# Side-chain replacements in a minibinder against a PaaI family thioesterase

The target was a PaaI family thioesterase from a Planctomycetales bacterium.

Target sequence: MSHLWSSHQVTAKQPNSRMCFICGLQNDKGMQAEFYEVDSNQVIGVFHASEHFQGYPGRLHGGMASALLDECVGRAIRLTHGDTMWGVTIDLNVKFRKPVTLNEPLLVVGRIAEEKRRRFHGTGEILLPNGTVAVEANGTYLKMPIKDIAGFDPQHEAWEVIPKHEDPTEIRLPQRSFN

Starting binder: MKDFEELRKEAREAFRRLEQVYESYAEAVEKSPDLSEEEKKKLLEELMANFGYAQQHYFMFMRYLGRLERAEQ

Predicted structure:
């Protein structure tokens, strides 16, 4: 048994969209990140940021890191509410500890810290392969039922789960106390 | 290739076996009577980093297989 990392079983894949800069699969200018629900009550995104997203050369732009975290943490409401609820950002605090590398797959992790009737608090982090937390976020989100988004056309916006044969069935994360 | 499903299955099994080797060494380090706590911490940090890169390369390979499979369609 290992005390350095834990294995998390993938229990579901979350929908992508058409043109979102983070998860839009039809956006060839975006990251096309994919998000998975795991049995530890977390959302894990797998992303690959090309140099198109750099801030300083060789490093992910801080705004792009913030957008990744915002989306991942906001998506955590779906762990308890499925496709009936969206998280709409009220505020987001982001701490930049280490540069995020480009041109390789990395992980972003998000979870609900506290859920209230109309809002939830979430936290998340971007991980480097060596187990280091590179960027972390704390955010507050408004719970918005999907039915309240008039004019949203899920078919036109390609809001659907797109399974791939290579989707992970397990993801290993560093143990938080070791970082 | 017509056997992408088998290749993915084999790759997942291979990574699990590799993970078991990392786990065995981590346990040996943790239980060593000959290492100080400082030495154990350093070795375990190095091992964790090495494993993290192994998983990253495994994900890269799985994505590569996915791209090859889609290109054959």
């Amino acid at each position: 048994m290992s005390h350095l990392w834990s294995s998390h079983q993938v229990t579901a894949k979350q929908p992508n969209s058409r043109m979102c800069f983070i998860c839009g699969l039809q956006n060839d200018k975006g990251m096309q990140a994919e998000f998975y629900e795991v049995d530890s009550n977390q959302v894990i995104g797998v992303f690959h940021a090309s140099e198109h997203f750099q801030g300083y050369p060789g490093r992910l732009h801080g705004g792009m890191a913030s957008a990744l975290l915002d989306e991942c943490v906001g998506r955590a409401i779906r762990l308890t509410h499925g496709d009936t609820m969206w998280g709409v950002t009220i505020d987001l605090n982001v701490k930049f500890r280490k540069p995020v590398t480009l041109n390789e797959p990395l992980l972003v992790v998000g979870r609900i810290a506290e859920e209230k009737r109309r809002r939830f608090h979430g936290t998340g982090e971007i991980l480097l392969p060596n187990g280091t937390v590179a960027v972390e976020a704390n955010g507050t989100y408004l719970k918005m039922p999907i039915k309240d988004i008039a004019g949203f056309d899920p078919q036109h916006e390609a809001w659907e789960v797109i399974p791939k044969h290579e989707d992970p069935t397990e993801i290993r994360l560093p143990q938080r106390s070791f970082n | 290739m017509k056997d992408f499903e088998e290749l993915r299955k084999e790759a997942r099994e291979a990574f699990r076996r590799l993970e078991q080797v990392y786990e065995s060494y981590a346990e040996a380090v943790e239980k060593s009577p000959d290492l100080s706590e400082e030495e154990k911490k350093k070795l375990l940090e190095e091992l964790m980093a090495n494993f993290g890169y192994a998983q990253q390369h495994y994900f890269m390979f799985m994505r590569y297989l996915g791209r090859l499979e889609r290109a054959e369609q």

Every structure and binding effect described here was computed, and none was measured.

## Glu27→Gln/Gln55→Pro/Arg63→Gln

In the binder's second helix, Gln55 hydrogen-bonded to the backbone of target Arg172, while Arg63, like Glu27 in the first helix, only grazed the target. With these replacements, the binder was predicted to bind far worse. The pose shifted, and Pro55 lay against target Trp5 and Arg172 without the hydrogen bond. Proline probably also strained the helix.

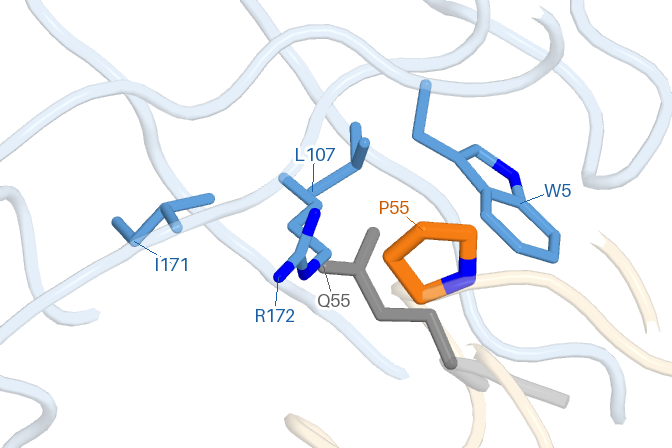
Gln55→Pro near target Trp5, Leu107, Ile171 and Arg172, with the old side chain gray, the new one orange and target residues blue. In every panel, a dashed line is a polar contact in that particular model; the text follows the consensus of the predictions, so the two can differ.

## Met60→Tyr/Glu69→Thr/Arg70→Trp

Along helix 2, Met60 touched target Pro105, Glu69 hydrogen-bonded to target His165, and Arg70 paired with target Glu166. Predicted affinity fell sharply relative to the parent sequence. No reliable pose emerged, so the loss of those polar interactions was only a possible cause.

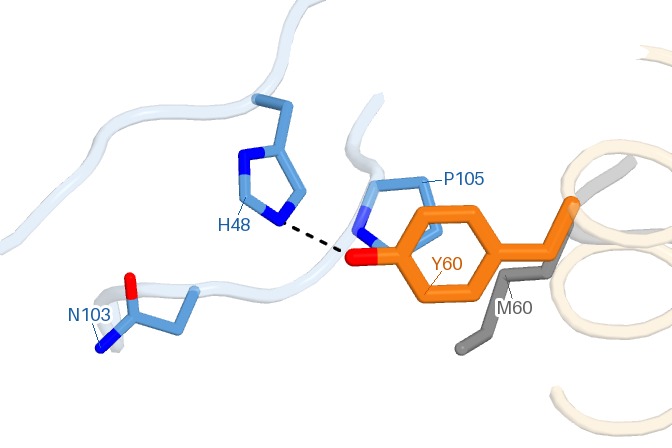
Met60→Tyr with target His48, Asn103 and Pro105.

## Arg8→Phe

Arg8, in helix 1, lay against target His165 and Glu166 and hydrogen-bonded to the histidine. Phenylalanine produced tighter predicted binding, and this candidate became the parent sequence. Phe8 kept both neighbours without the hydrogen bond. Its ring may have covered that loop with less cost in desolvation and flexibility than arginine.

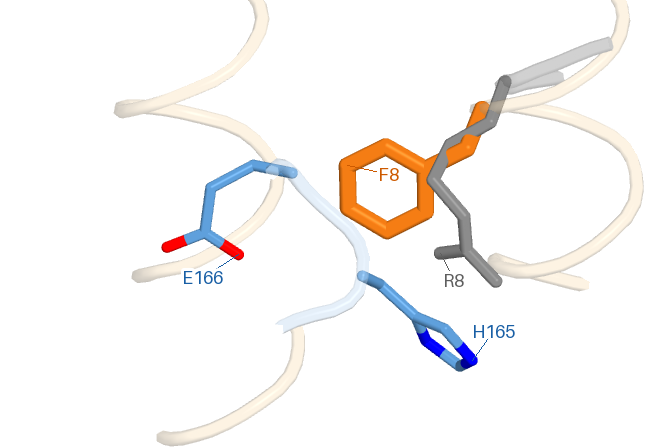
Arg8→Phe beside target His165 and Glu166.

## Glu5→Asp/Glu27→Asp/Met62→Leu

The two helix 1 glutamates made little or no target contact, whereas Met62 in helix 2 rested on target Glu166. This candidate was expected to bind about as well as the parent sequence, which was retained. Leu62 preserved the contact and both aspartates remained peripheral, consistent with conservative changes.

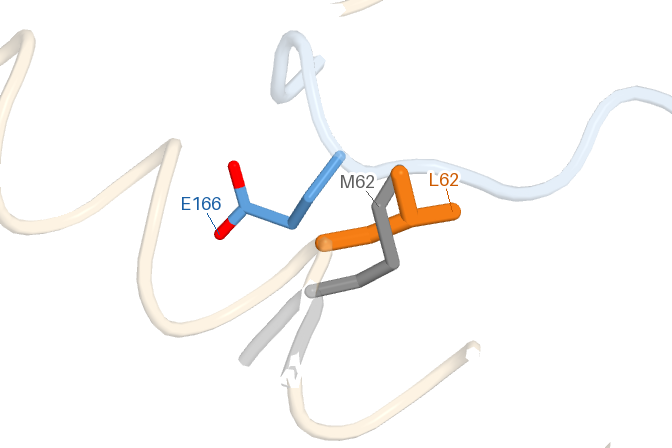
Met62→Leu beside target Glu166.

## Arg16→Lys/Phe51→Ile/Tyr53→Pro

Arg16 in helix 1 formed a salt bridge with target Glu170. In helix 2, Phe51 met target Trp5 and Arg172, and Tyr53 covered target Pro129 and Asn130. Computed affinity dropped steeply. The bridge disappeared, Ile51 reached only Trp5, and Pro53 only Pro129. Smaller side chains and a proline within the helix could both have contributed.

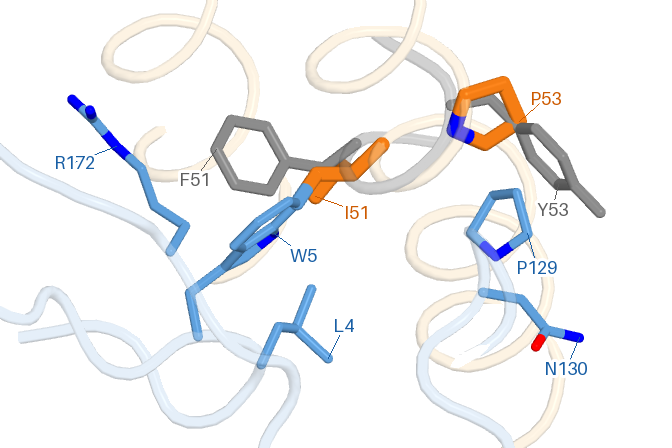
Phe51→Ile/Tyr53→Pro near target Trp5, Pro129, Asn130 and Arg172.

## Arg12→Gln/Phe51→Met/Tyr53→Gln

The same aromatics were replaced along with Arg12 of helix 1, which hydrogen-bonded to the target backbone at His165 and Asp167. The result was much weaker modelled binding. Gln12 disengaged, Met51 lost target Arg172, and Gln53 scarcely reached target Pro129. With no proline introduced, lost contacts seemed explanation enough.

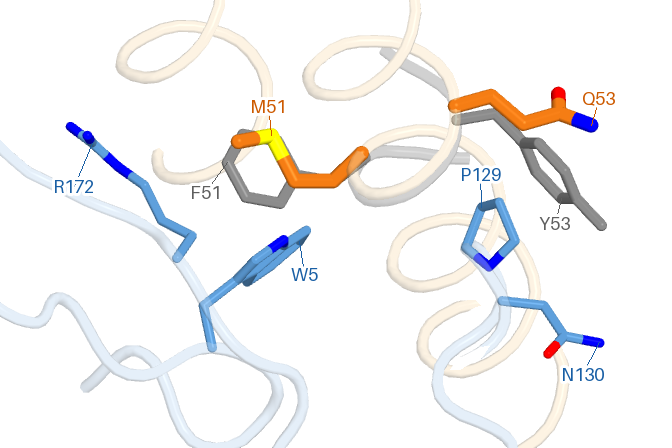
Phe51→Met/Tyr53→Gln near target Trp5, Pro129, Asn130 and Arg172.

## Arg16→Leu/Glu19→Lys/Tyr53→Trp

On helix 1, Arg16 and Glu19 paired with target Glu170 and Arg172 respectively, while Tyr53 lay on the target's Pro129–Asn130 loop. With all three replaced, predicted binding was far worse. Leu16 made no steady contact, and Trp53 lost Asn130. Lys19 took over the bridge to Glu170 but sat near the positive Arg172, probably spoiling the charge match.

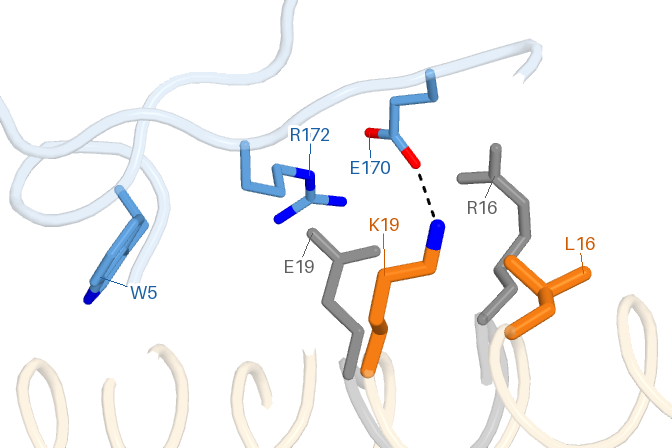
Arg16→Leu/Glu19→Lys with target Trp5, Glu170 and Arg172.

## Tyr22→Trp/Tyr53→Leu/Phe59→Tyr

Tyr53 changed again, together with Tyr22 of helix 1, which touched target Trp5, and Phe59 of helix 2, which touched target Pro105 and Ile171. Modelled affinity fell a long way. Trp22 kept its partner, but Leu53 lost target Asn130 and Tyr59 lost Ile171. The added hydroxyl may have suited that nonpolar patch poorly, although its effect was not isolated.

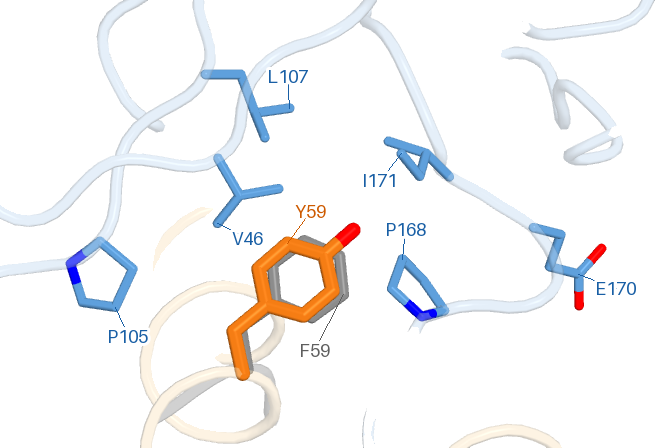
Phe59→Tyr among target Val46, Pro105, Leu107, Pro168, Glu170 and Ile171.

## Gln55→Glu/Met62→Tyr/Gly66→Tyr

Gln55 bonded to the backbone of target Arg172, and further along helix 2, Met62 touched target Glu166 and Gly66 brushed it. These replacements gave far weaker predicted binding and no dependable pose. Glutamate cannot donate a hydrogen bond as glutamine does, and the tyrosines may have crowded the target loop.

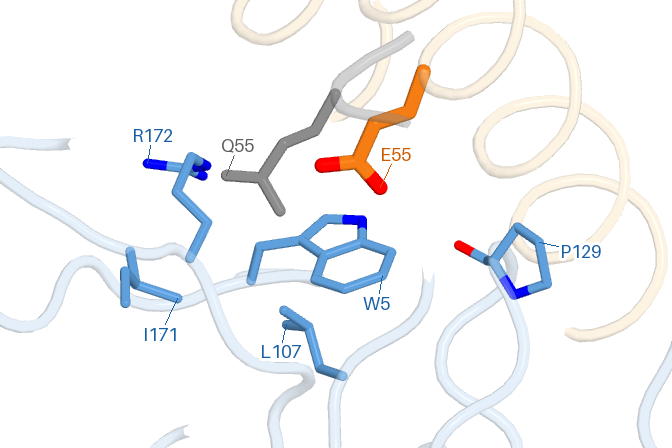
Gln55→Glu with target Trp5, Leu107, Pro129, Ile171 and Arg172.

## Arg12→Lys/Arg16→Tyr/Gly52→Ser

Arg12 held the target backbone at His165 and Asp167, Arg16 bridged to target Glu170, and Gly52 in helix 2 skimmed target Pro129. This candidate was expected to bind worse. Lys12 bonded to target Thr169 instead, Tyr16 lost the bridge, and Ser52 met target Asn130. The new contacts apparently did not make up for those of the arginines.

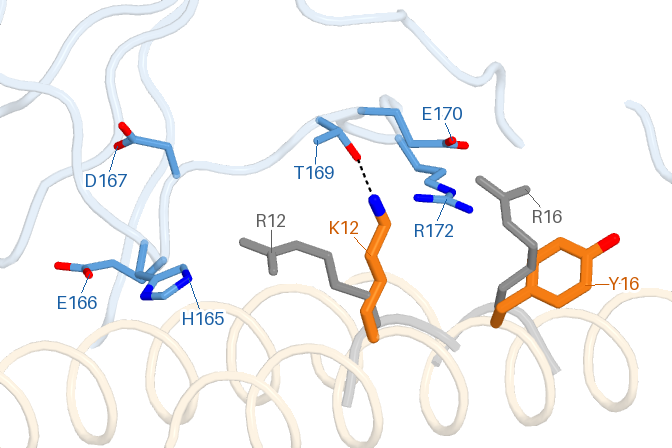
Arg12→Lys/Arg16→Tyr near target His165, Asp167, Thr169, Glu170 and Arg172.

## Ala26→Phe/Phe59→Tyr/Gly66→Arg

Ala26 in helix 1 lightly touched target Leu4, Gly66 brushed target Glu166, and Phe59 lay on target Pro105 and Ile171. Computed affinity fell far below that of the parent sequence, and the binder could not be placed with confidence. Large side chains at two formerly small positions may have obstructed docking.

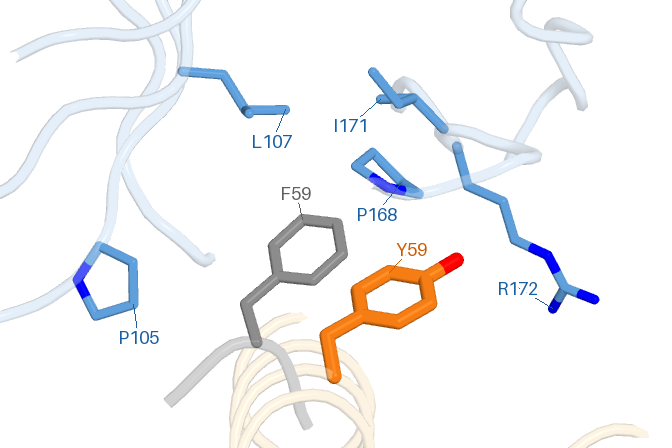
Phe59→Tyr with target Pro105, Leu107, Pro168, Ile171 and Arg172.

## Met48→Ser

Met48, in helix 2, contacted target Leu4, Pro174 and Gln175. Serine left predicted binding essentially unaltered and was not adopted in this round. Ser48 kept Leu4 and hydrogen-bonded to target Trp5 through both backbone and side chain, plausibly offsetting the lost packing.

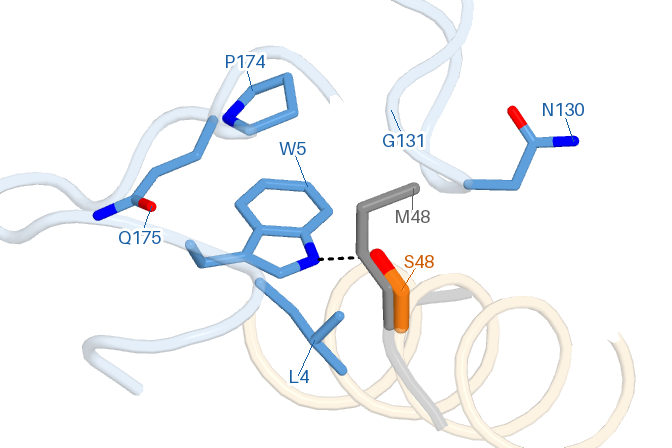
Met48→Ser near target Leu4, Trp5, Pro174 and Gln175.

## Glu30→Arg/Met48→Ser/Met60→Glu

The same serine was combined with replacements of Glu30 in helix 1, which had no steady contact, and Met60, which touched target Glu104 and Pro105. With these in place, the binder was predicted to bind better, and it became the parent sequence. Arg30 hydrogen-bonded to the backbone of target Ser2, Ser48 again bonded to target Trp5, and Glu60 kept Pro105. Binder Glu23 also gained a bond to the backbone of target Leu4. A firmer hold on the target's N-terminus was a likely reason, though serine alone had not sufficed.

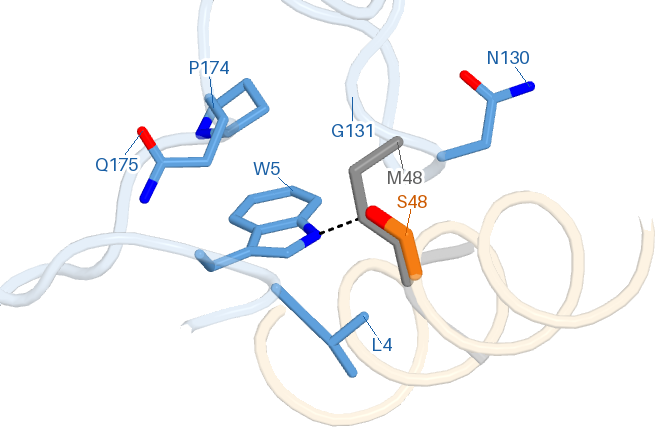
Met48→Ser with target Leu4, Trp5, Asn130, Gly131, Pro174 and Gln175.

## Ala49→Leu/Glu69→Tyr/Arg70→Gln

In helix 2, Ala49 touched target Asn130, Glu69 bonded to target His165, and Arg70 bridged to target Glu166 near target Lys164. Predicted affinity declined sharply. Leu49 and Tyr69 kept their partners, while Gln70 lost contact. The missing salt bridge was the clearest suspect, but the added bulk could also have mattered.

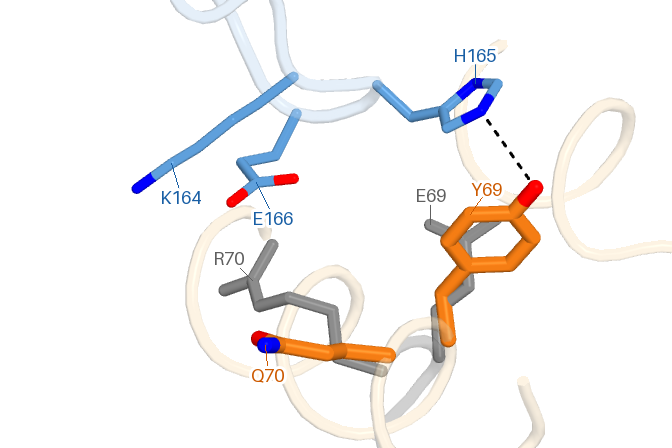
Glu69→Tyr/Arg70→Gln beside target Lys164, His165 and Glu166.

## Arg63→Lys

Arg63 rested against target His48 from helix 2. Lysine produced about the same modelled binding, so the parent sequence stayed. Lys63 left His48 and only grazed target Glu166, suggesting that the histidine contact was worth little.

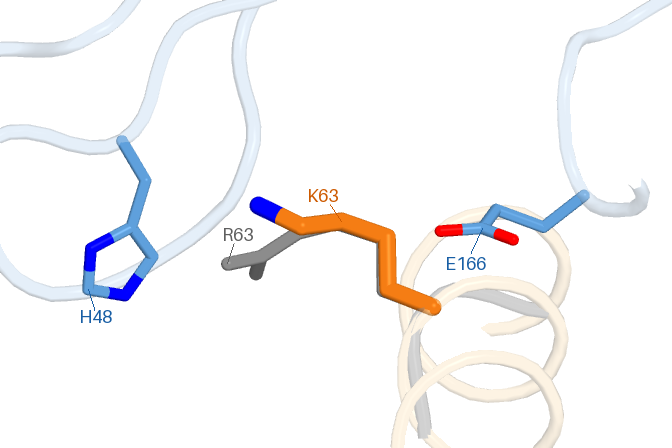
Arg63→Lys with target His48 and Glu166.

## Glu23→Asn/Gln56→Ala/Met62→Leu

Glu23 in helix 1 touched target His3 and bonded to the backbone of target Leu4. In helix 2, Gln56 bonded to target Glu104 and touched target Pro105 and Pro129, while Met62 met target Glu166. This candidate was predicted to bind better and became the parent sequence. Asn23 kept His3 and the backbone bond, Ala56 kept only Pro105, and Leu62 kept Glu166. Binder Phe59 gained target Pro168. The contacts did not clearly explain the gain, though alanine may have stabilized the helix.

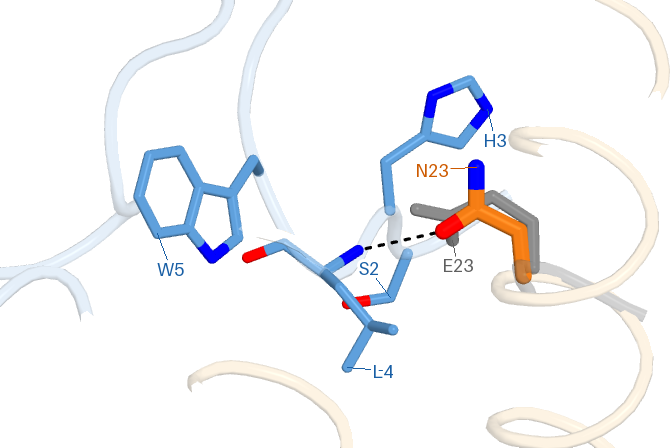
Glu23→Asn beside target Ser2, His3, Leu4 and Trp5.

## Glu5→Thr

Glu5, near the start of helix 1, now hydrogen-bonded to target His165. With threonine, computed affinity stayed roughly level, and the parent sequence was kept. Thr5 hardly reached the histidine, so that bond appeared dispensable.

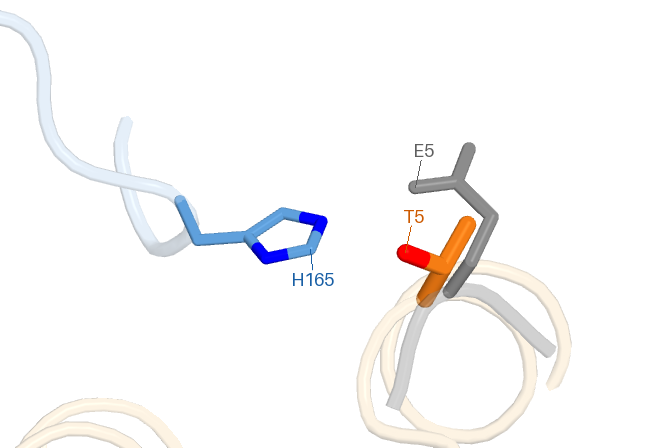
Glu5→Thr beside target His165.

## What the predictions favored

The best design carried Arg8→Phe/Glu23→Asn/Glu30→Arg/Met48→Ser/Gln56→Ala/Met60→Glu/Met62→Leu. Its interface was modelled with confidence, and it was predicted to bind far better than the starting binder.

Final binder: MKDFEELFKEAREAFRRLEQVYNSYAEAVRKSPDLSEEEKKKLLEELSANFGYAQAHYFEFLRYLGRLERAEQ

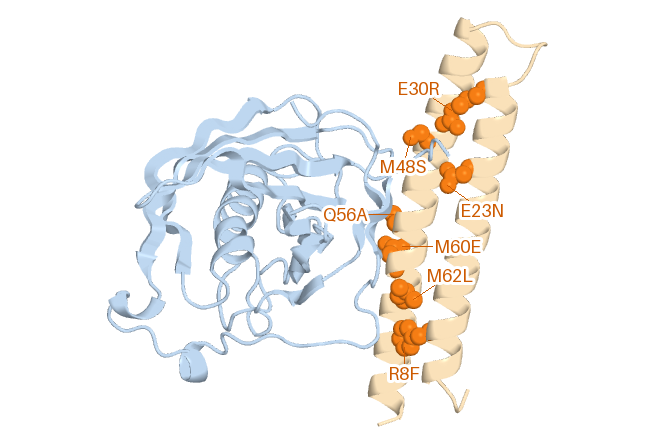
The final complex, with the target pale blue, the binder pale orange and side chains that differ from the start as orange spheres.

Along the target's Lys164–Arg172 stretch, the predictions favored a binder with an aromatic ring at position 8, hydrogen-bond donors to the backbone at Arg12 and Gln55, and complementary charges at Arg16, Glu19 and Arg70. Binder Phe51, Tyr53 and Phe59 supplied aromatic packing against target Trp5, Pro129 and Ile171 respectively. The target's N-terminus suited polar partners at binder positions 23, 30 and 48, and alanine sufficed at 56. Positions 5, 62 and 63 tolerated modest changes.

The predictions disfavored candidates that put proline in helix 2, placed bulk at 26 or 66, replaced those three aromatics, or disrupted the salt bridges and backbone bonds. Those replacements always came in groups, so the case against each one remained an inference.